# The Interface Between a Nanobody and the Isochorismatase Family Protein YecD

The target is the isochorismatase family protein YecD from Burkholderiales.

Target sequence: MTAAPDVAVLALHYQNDVLHPDGKIRVGLNGDGTARQRLLDNAAALLNGARASGLPIVHVRIAFRPDYADLLANCAIFRNVAAIGAVAEGQWGSAFYEGLQPLAGSAREFVVKHTRISAFYGTPLEETLRVLGARRLVVAGVATHSVVEGTVRHAADIGFDVMVAQDACASADPAVHEASLASMRLIARTGPVAEALRWAGAPDN

Starting nanobody, numbered sequentially along the chain: QVQLQESGGGLVQAGGSLRLSCAVSGITSVPDTVYWYRQAPGKQRELVAIIKADGLGLYADSAKGRFTISRDNTKNTVYLQMDNLKPEDTAVYYCNAQHNGVEYWGQGTQVTVSS

The predicted pose of the binder on its target:
Amino acid sequence: MTAAPDVAVLALHYQNDVLHPDGKIRVGLNGDGTARQRLLDNAAALLNGARASGLPIVHVRIAFRPDYADLLANCAIFRNVAAIGAVAEGQWGSAFYEGLQPLAGSAREFVVKHTRISAFYGTPLEETLRVLGARRLVVAGVATHSVVEGTVRHAADIGFDVMVAQDACASADPAVHEASLASMRLIARTGPVAEALRWAGAPDN
Amino acid sequence: QVQLQESGGGLVQAGGSLRLSCAVSGITSVPDTVYWYRQAPGKQRELVAIIKADGLGLYADSAKGRFTISRDNTKNTVYLQMDNLKPEDTAVYYCNAQHNGVEYWGQGTQVTVSS
Repeated sequence: MTAAPDVAVLALHYQNDVLHPDGKIRVGLNGDGTARQRLLDNAAALLNGARASGLPIVHVRIAFRPDYADLLANCAIFRNVAAIGAVAEGQWGSAFYEGLQPLAGSAREFVVKHTRISAFYGTPLEETLRVLGARRLVVAGVATHSVVEGTVRHAADIGFDVMVAQDACASADPAVHEASLASMRLIARTGPVAEALRWAGAPDN
Repeated sequence: QVQLQESGGGLVQAGGSLRLSCAVSGITSVPDTVYWYRQAPGKQRELVAIIKADGLGLYADSAKGRFTISRDNTKNTVYLQMDNLKPEDTAVYYCNAQHNGVEYWGQGTQVTVSS
């Protein structure tokens, strides 16, 4: 009998429309491709490190009905998603990026779909994390200043201890990415994937 | 086309038992994850239990000790055994299957627990 880990990994929006060069959103990574490749390598390192340590991973995807009836167009980000037809359910753009998807048959990997900024709002994410026994979260994804920051602030509000794996996160503008990390340091730790994995493996004192 | 069909709901007196079934069709492999949710009138949907393809079951606090989730992979069917039922368990119960990152919902089955 083994104790369940008290850490879960949240992997936010590692999806084709967001990351792939042919995607419709391409979170500021549509330039020369080196920033994208570093992000992809770091995200894979996070996921593989979590798997090696037996940590549950919750993969969060953003997706909408093909008619966007479930999209609330109250702000620019969602109006743009609807205008360009991004992340429609059933389309390649909403699917996970190859190599960053949940492992088939894994007992410790889960998927949550959302339609807002925080991965918690209107979703079973909090309930899933509580069922998993998680008290600490390693959070990563794209974009740093939107879904990541919104989710981190929500997690802090509902009592989670949070580490942001900062080099598995990105924003289009590196200055915005760094400002977002600096802002989140009031309520979360930030550090590279290797540090996040060490923190996740450390016993809670 | 993937289809989920819940069955086994009904009216039961407090302290009684029901077994809900969620039959999954339209795929040749078992789903990665199946969830049971419930929703009482005027309340938000809440998670009850999760089962993974290998049979690992996980439970919300409201279900622990009273409910058991299981699966029969030969019939591609997931069960929720509900014992010692209470009036607050009255709700529509839904199954949700996730497979290859895609989510499917059943139509729900009504459970009513009278005092």

Every structure and every outcome below is a computer prediction; no binding has been measured.

## CDR2: Ile50, Lys52 and their neighbours

The first mutant carries I50F and L58F and scores far below its parent, the starting nanobody. In the parent model, Ile50 and Leu58 both lie in CDR2 and rest on the target's Phe110, with Leu58 also reaching Val131. With both replacements, the model no longer places the nanobody reliably. Phenylalanine keeps the nonpolar character but is bulkier, so crowding is a plausible cause. The pair cannot be separated, and the parent stays.

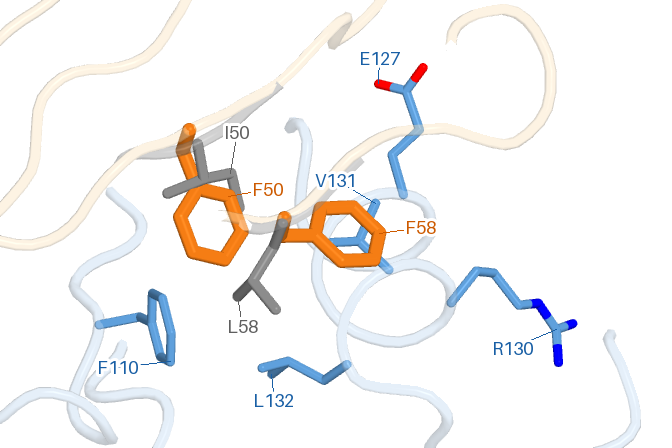
I50F and L58F (orange) over the original side chains (gray), laid onto the parent's pose, with target residues including Phe110, Val131 and Leu132 in blue. The close-ups each come from a single predicted structure, whose polar contacts are dashed; the text follows the consensus of the predictions, so the two can differ.

K52V and D54I together form the next mutant, which scores about level with the parent, so the pair is predicted to be harmless. Lys52 begins with side-chain hydrogen bonds to the backbone of the target's Ser106 and Glu109, and lies against Ala107 and Phe110. Asp54 only grazes Ala107. The mutant is modelled in a different pose, where Val52 has little more than a passing touch with Asn80 and Ile54 sits against His145. Valine cannot replace the lost hydrogen bonds, and the contacts do not explain why the score holds. The parent is kept.

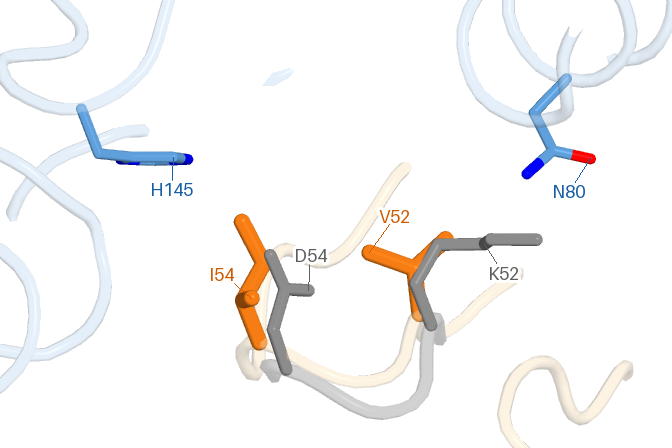
K52V and D54I, with the old binder laid onto the new pose, beside the target's Asn80 and His145.

The mutant with A53L and L56S scores far below the parent. Ala53 has no lasting contact with the target, and Leu56 makes only light contact with Ala107, yet the prediction loses its firm placement of the binder. Serine is smaller and more polar than leucine, while leucine is bulkier than alanine, but such slight original contacts do not account for so large a drop. Neither replacement is carried forward.

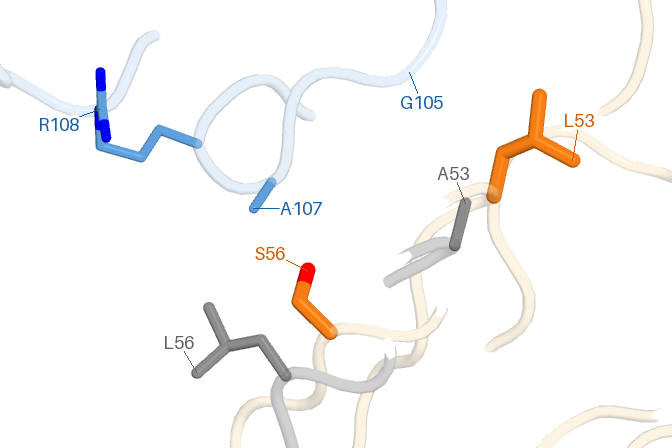
A53L and L56S near the target's Gly105, Ala107 and Arg108.

I50F returns, now paired with Y59F, and this mutant also scores far below the parent. Ile50 again gives up its place on Phe110 without a dependable new one. Tyr59, at the far end of CDR2, merely brushes Val131 in the parent, and its replacement removes only a hydroxyl group. The larger ring at position 50 is therefore the likelier source of trouble, though the pairing leaves this unproven. The parent is unchanged.

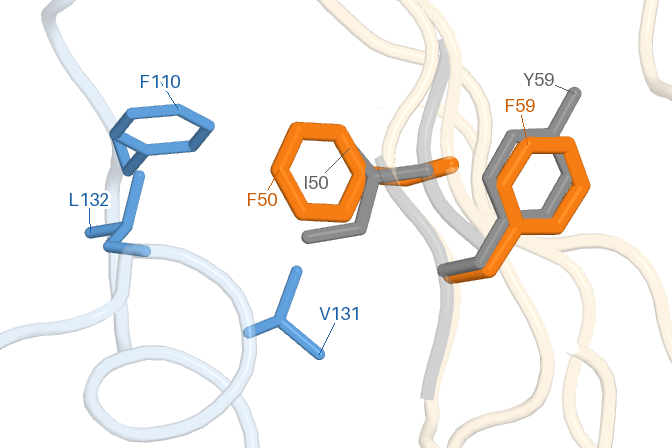
I50F and Y59F, laid onto the parent's pose, with the target's Phe110, Val131 and Leu132.

## Lys52 and Ile50 with CDR1 and CDR3 partners

K52R and G101S make a mutant that scores far below the parent. Arginine retains the positive charge of Lys52, but no trustworthy pose shows it recovering the hydrogen bonds to Ser106 and Glu109. Gly101, in CDR3, starts with only light contact to the target's Arg61, Phe96 and Val111. Arginine's larger head group may not fit where lysine did; this mutant alone cannot say which replacement does the damage. Both are dropped.

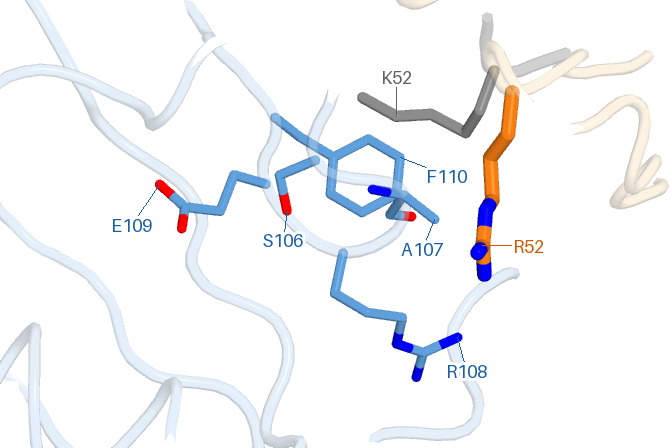
K52R, laid onto the parent's pose, with target residues Ser106 to Phe110.

Replacing Asp32 and Ile50 through D32S and I50K is predicted to be strongly harmful. Asp32, in CDR1, has just a glancing contact with the target's Gly105, whereas Ile50 rests on Phe110. The model finds no reliable arrangement for the mutant. A charged lysine is a poor substitute for a nonpolar side chain beside an aromatic ring, which probably contributes, although D32S changes at the same time. The parent remains as before.

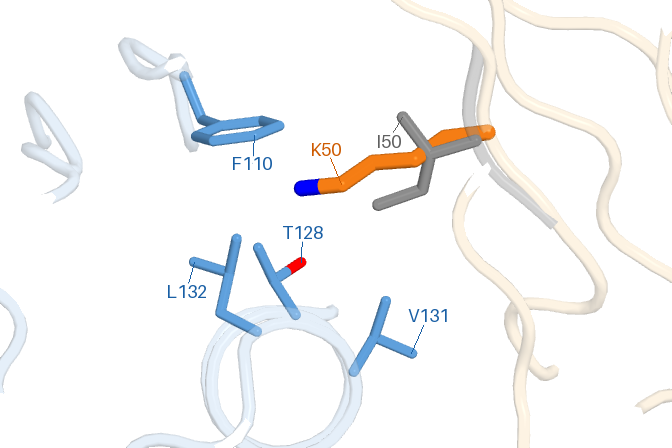
I50K, laid onto the parent's pose, with the target's Phe110, Thr128, Val131 and Leu132.

## CDR2 and CDR1 beside the Phe110 strand

With L56F and L58Y, the mutant scores far below the parent. Leu58 is the more engaged of the two in the parent, resting on Phe110 and Val131, while Leu56 only skims Ala107. Neither new aromatic side chain has a dependable modelled position. Tyrosine adds both size and a polar hydroxyl where leucine had been compact and nonpolar, a likely but unisolated cause. Neither replacement is kept.

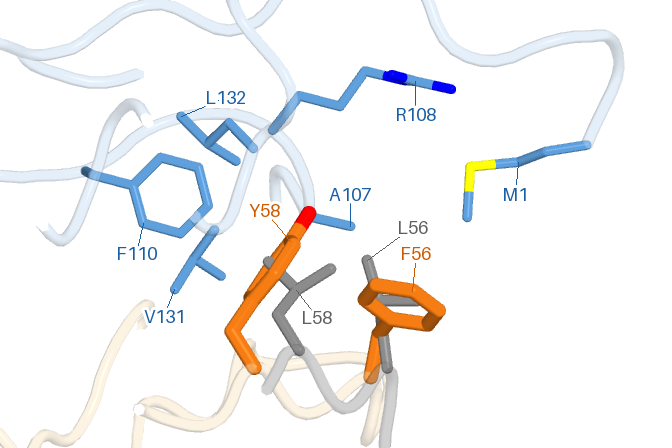
L56F and L58Y, with target residues including Ala107, Phe110 and Val131.

The mutant combining Y35F and G101K falls far below the parent as well. Tyr35, in CDR1, lightly touches Phe110 and Val111, and Gly101 lies near Arg61, Phe96 and Val111. The binder's placement becomes uncertain. Lysine brings a positive charge close to the target's positively charged Arg61, so repulsion may play a part; losing the tyrosine hydroxyl cannot be excluded. The parent stands.

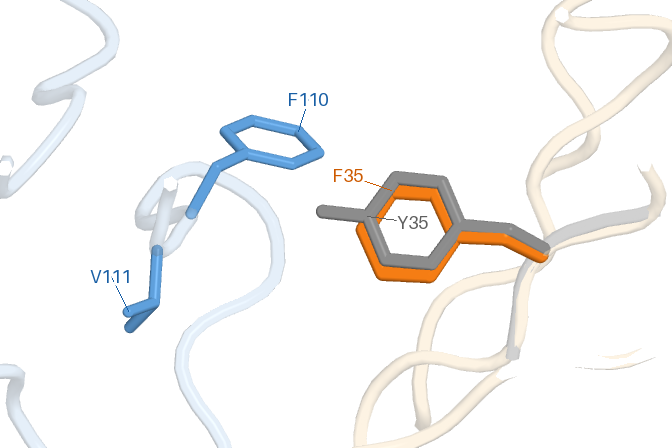
Y35F, laid onto the parent's pose, with the target's Phe110 and Val111.

## Tyr59, Tyr35 and Gly101

Y59R joined with G101S gives a mutant that scores about level with the parent; the pair is predicted to be harmless. Arg59 keeps the same faint contact with Val131 that Tyr59 had. Ser101 gains a hydrogen bond from its own backbone to Arg61 and rests against Phe96. These added contacts bring no predicted gain, for reasons the model does not reveal. Neither replacement is carried forward.

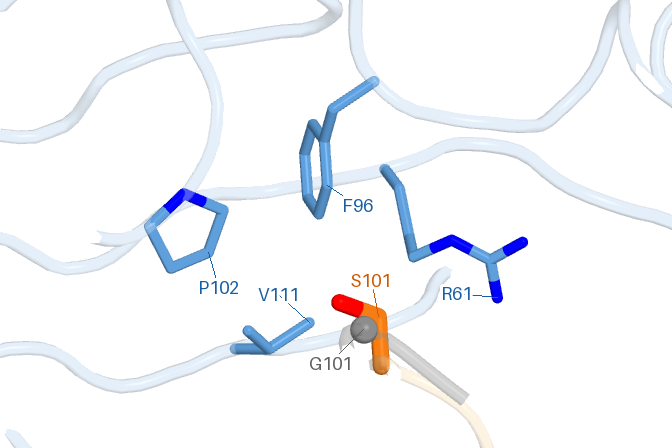
G101S near the target's Arg61, Phe96, Pro102 and Val111.

In the next mutant, Y35L and Y59M are combined, and the score lands far below the parent. Both tyrosines have only light contacts beforehand, Tyr35 with Phe110 and Val111, Tyr59 with Val131. Afterwards neither position can be placed with assurance. Both replacements remove an aromatic ring and a hydroxyl, but contacts this slight do not explain the size of the loss. The parent is retained.

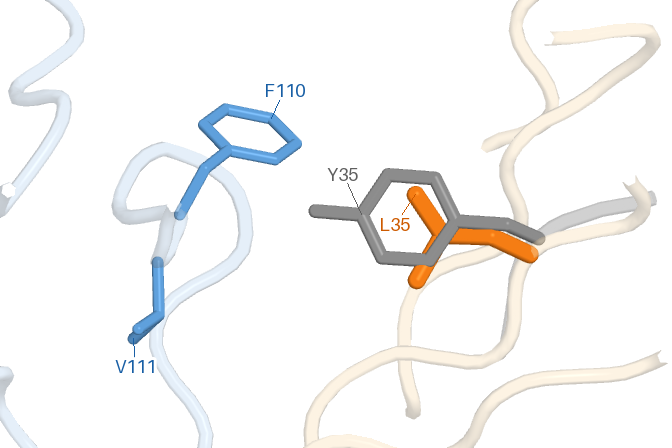
Y35L with the target's Phe110 and Val111.

## Asp54 and CDR3

D54A and G101S together score far above the parent, and both are carried forward into a new parent. Asp54 had only brushed Ala107, and Ala54 makes no lasting contact at all. Ser101 now rests on Phe96 and Val111, while Lys52 loses its hydrogen bond to the backbone of Ser106. The added side chain at position 101 may help fill space that glycine left open, but removing the acid at 54 could matter just as much.

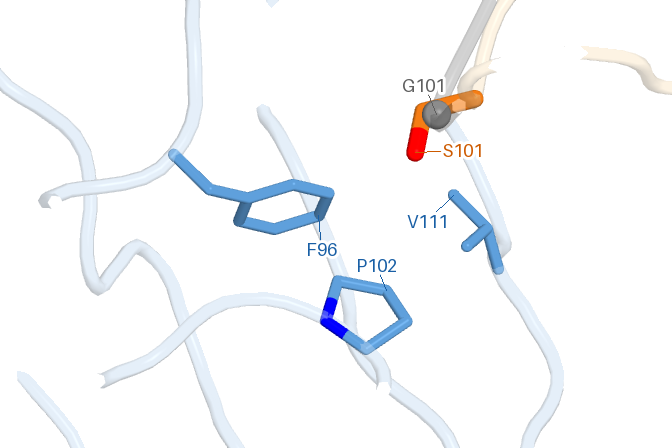
G101S with the target's Phe96, Pro102 and Val111.

From this new parent, L58F and Q98I produce a mutant that scores far below it. Leu58 still rests on Phe110 and Val131, and the side chain of Gln98, in CDR3, hydrogen-bonds to the backbone of Val111. The mutant has no trustworthy pose. Isoleucine cannot make that side-chain hydrogen bond, and phenylalanine is larger than leucine; either change, or both, could be responsible. The parent keeps Leu58 and Gln98.

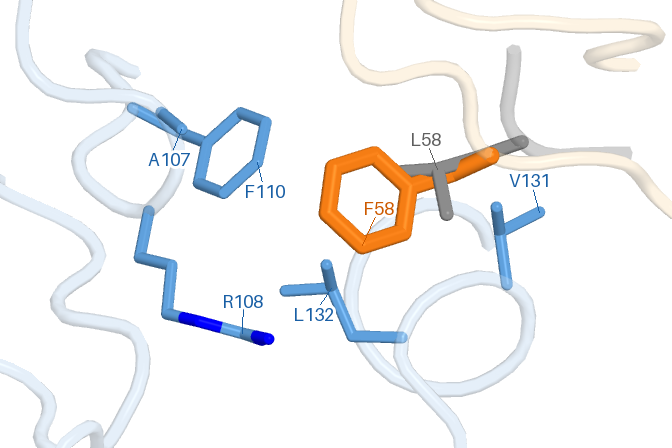
L58F with target residues including Ala107, Phe110, Val131 and Leu132.

K52F and S101G, the latter restoring the original glycine, are together predicted to be strongly harmful. Lys52 had lain against Ala107 and Phe110 and hydrogen-bonded to the backbone of Glu109. The mutant is modelled in another pose, with Phe52 against Ala76, Ile77 and Asn80, and Gly101 without lasting contact. Phenylalanine cannot supply lysine's charge or its hydrogen bond, which may be why the original arrangement is abandoned. Ser101 and Lys52 both stay.

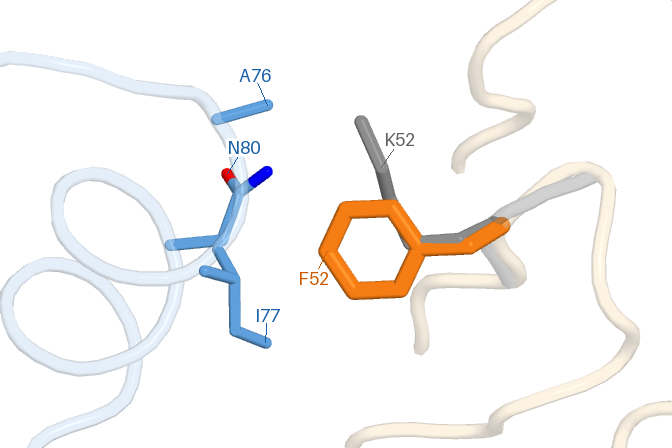
K52F, with the old binder laid onto the new pose, beside the target's Ala76, Ile77 and Asn80.

## Lys52 with the end of CDR3, and Tyr35 with position 101

The mutant bearing K52S and E103Y scores far below the parent. Lys52 again starts from its contacts with Ala107, Phe110 and Glu109, while Glu103, in CDR3, comes only lightly near the target's Lys113. No reliable pose emerges. Serine is polar but much shorter than lysine and uncharged, so it probably cannot span the same distance. E103Y also removes a negative charge near a positive one, so the blame may be shared. The parent is unchanged.

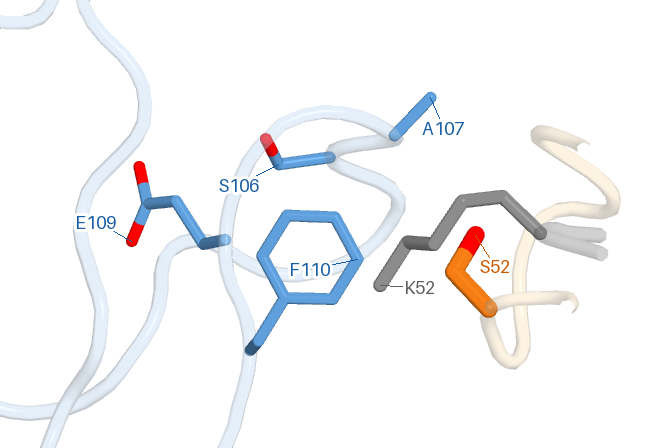
K52S with the target's Ser106, Ala107, Glu109 and Phe110.

Y35I and S101V give a mutant that scores plainly above the parent, and both replacements are carried forward. Ile35 loses the faint touch that Tyr35 had with Phe110 and Val111. Val101 keeps Ser101's contacts with Phe96 and Val111 and adds Arg61. A nonpolar side chain suits Phe96 and Val111 better than a polar one, a likely reason for the gain, though the share owed to Y35I is unknown.

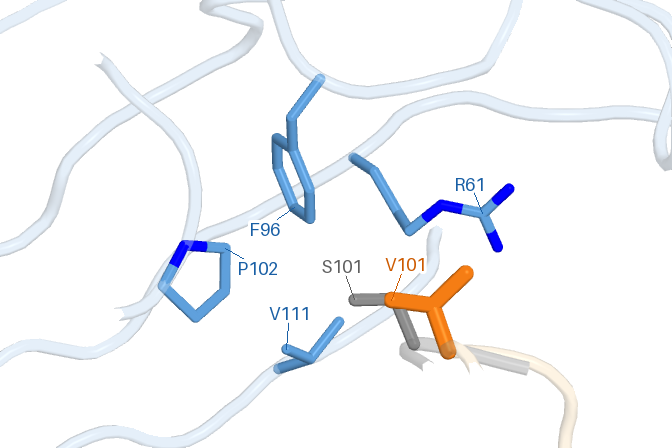
S101V with the target's Arg61, Phe96, Pro102 and Val111.

## The complete interface

The last mutant is the best design overall, predicted to be far better than the start. It differs by Y35I, D54A and G101V.

Final nanobody: QVQLQESGGGLVQAGGSLRLSCAVSGITSVPDTVIWYRQAPGKQRELVAIIKAAGLGLYADSAKGRFTISRDNTKNTVYLQMDNLKPEDTAVYYCNAQHNVVEYWGQGTQVTVSS

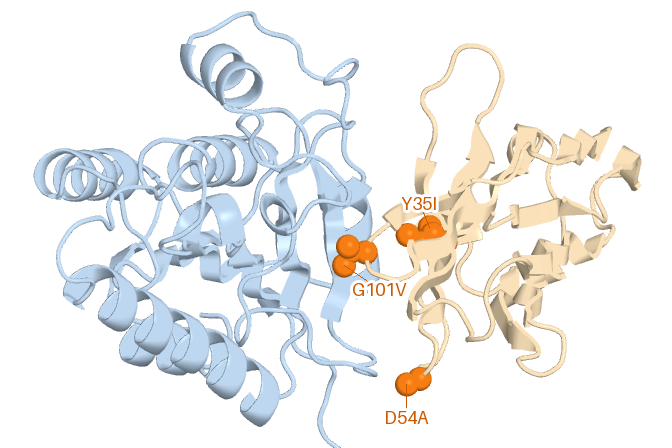
The whole final complex, target pale blue and binder pale orange, with the side chains that differ from the start as orange spheres.

## What this target wants from a binder

The predictions favor a compact, nonpolar surface in CDR2. Leu58 lies against Phe110 and Val131, and Ile50 shifts from Phe110 to Val131 in the final model. Every mutant with phenylalanine or lysine at 50, or phenylalanine or tyrosine at 58, scores far lower, always with a second replacement present.

Position 52 favors lysine, long and positively charged, which reaches the backbone of Glu109 while lying on Ala107 and Phe110. Arginine, serine and phenylalanine all accompany large losses. Valine is tolerated only alongside D54I and in a different pose, so it says little about this site.

In CDR3, Gln98 is best kept for its hydrogen bond to Val111, though its one replacement came with L58F. Position 101 favors a small side chain, with valine the best seen, against Arg61, Phe96 and Val111. Serine's results vary with its partner, and lysine, tried once, is best avoided near Arg61.

The framework also contributes: Tyr37 rests on Pro124, and Leu47 on Glu127 and Val131, with a hydrogen bond from Leu47's backbone to Glu127. Neither was varied, so keeping them is the cautious choice. At 35, isoleucine is acceptable beside Val101, while phenylalanine and leucine appear only in failing pairs. Alanine at 54 belongs to a favorable pair, but its own effect remains open.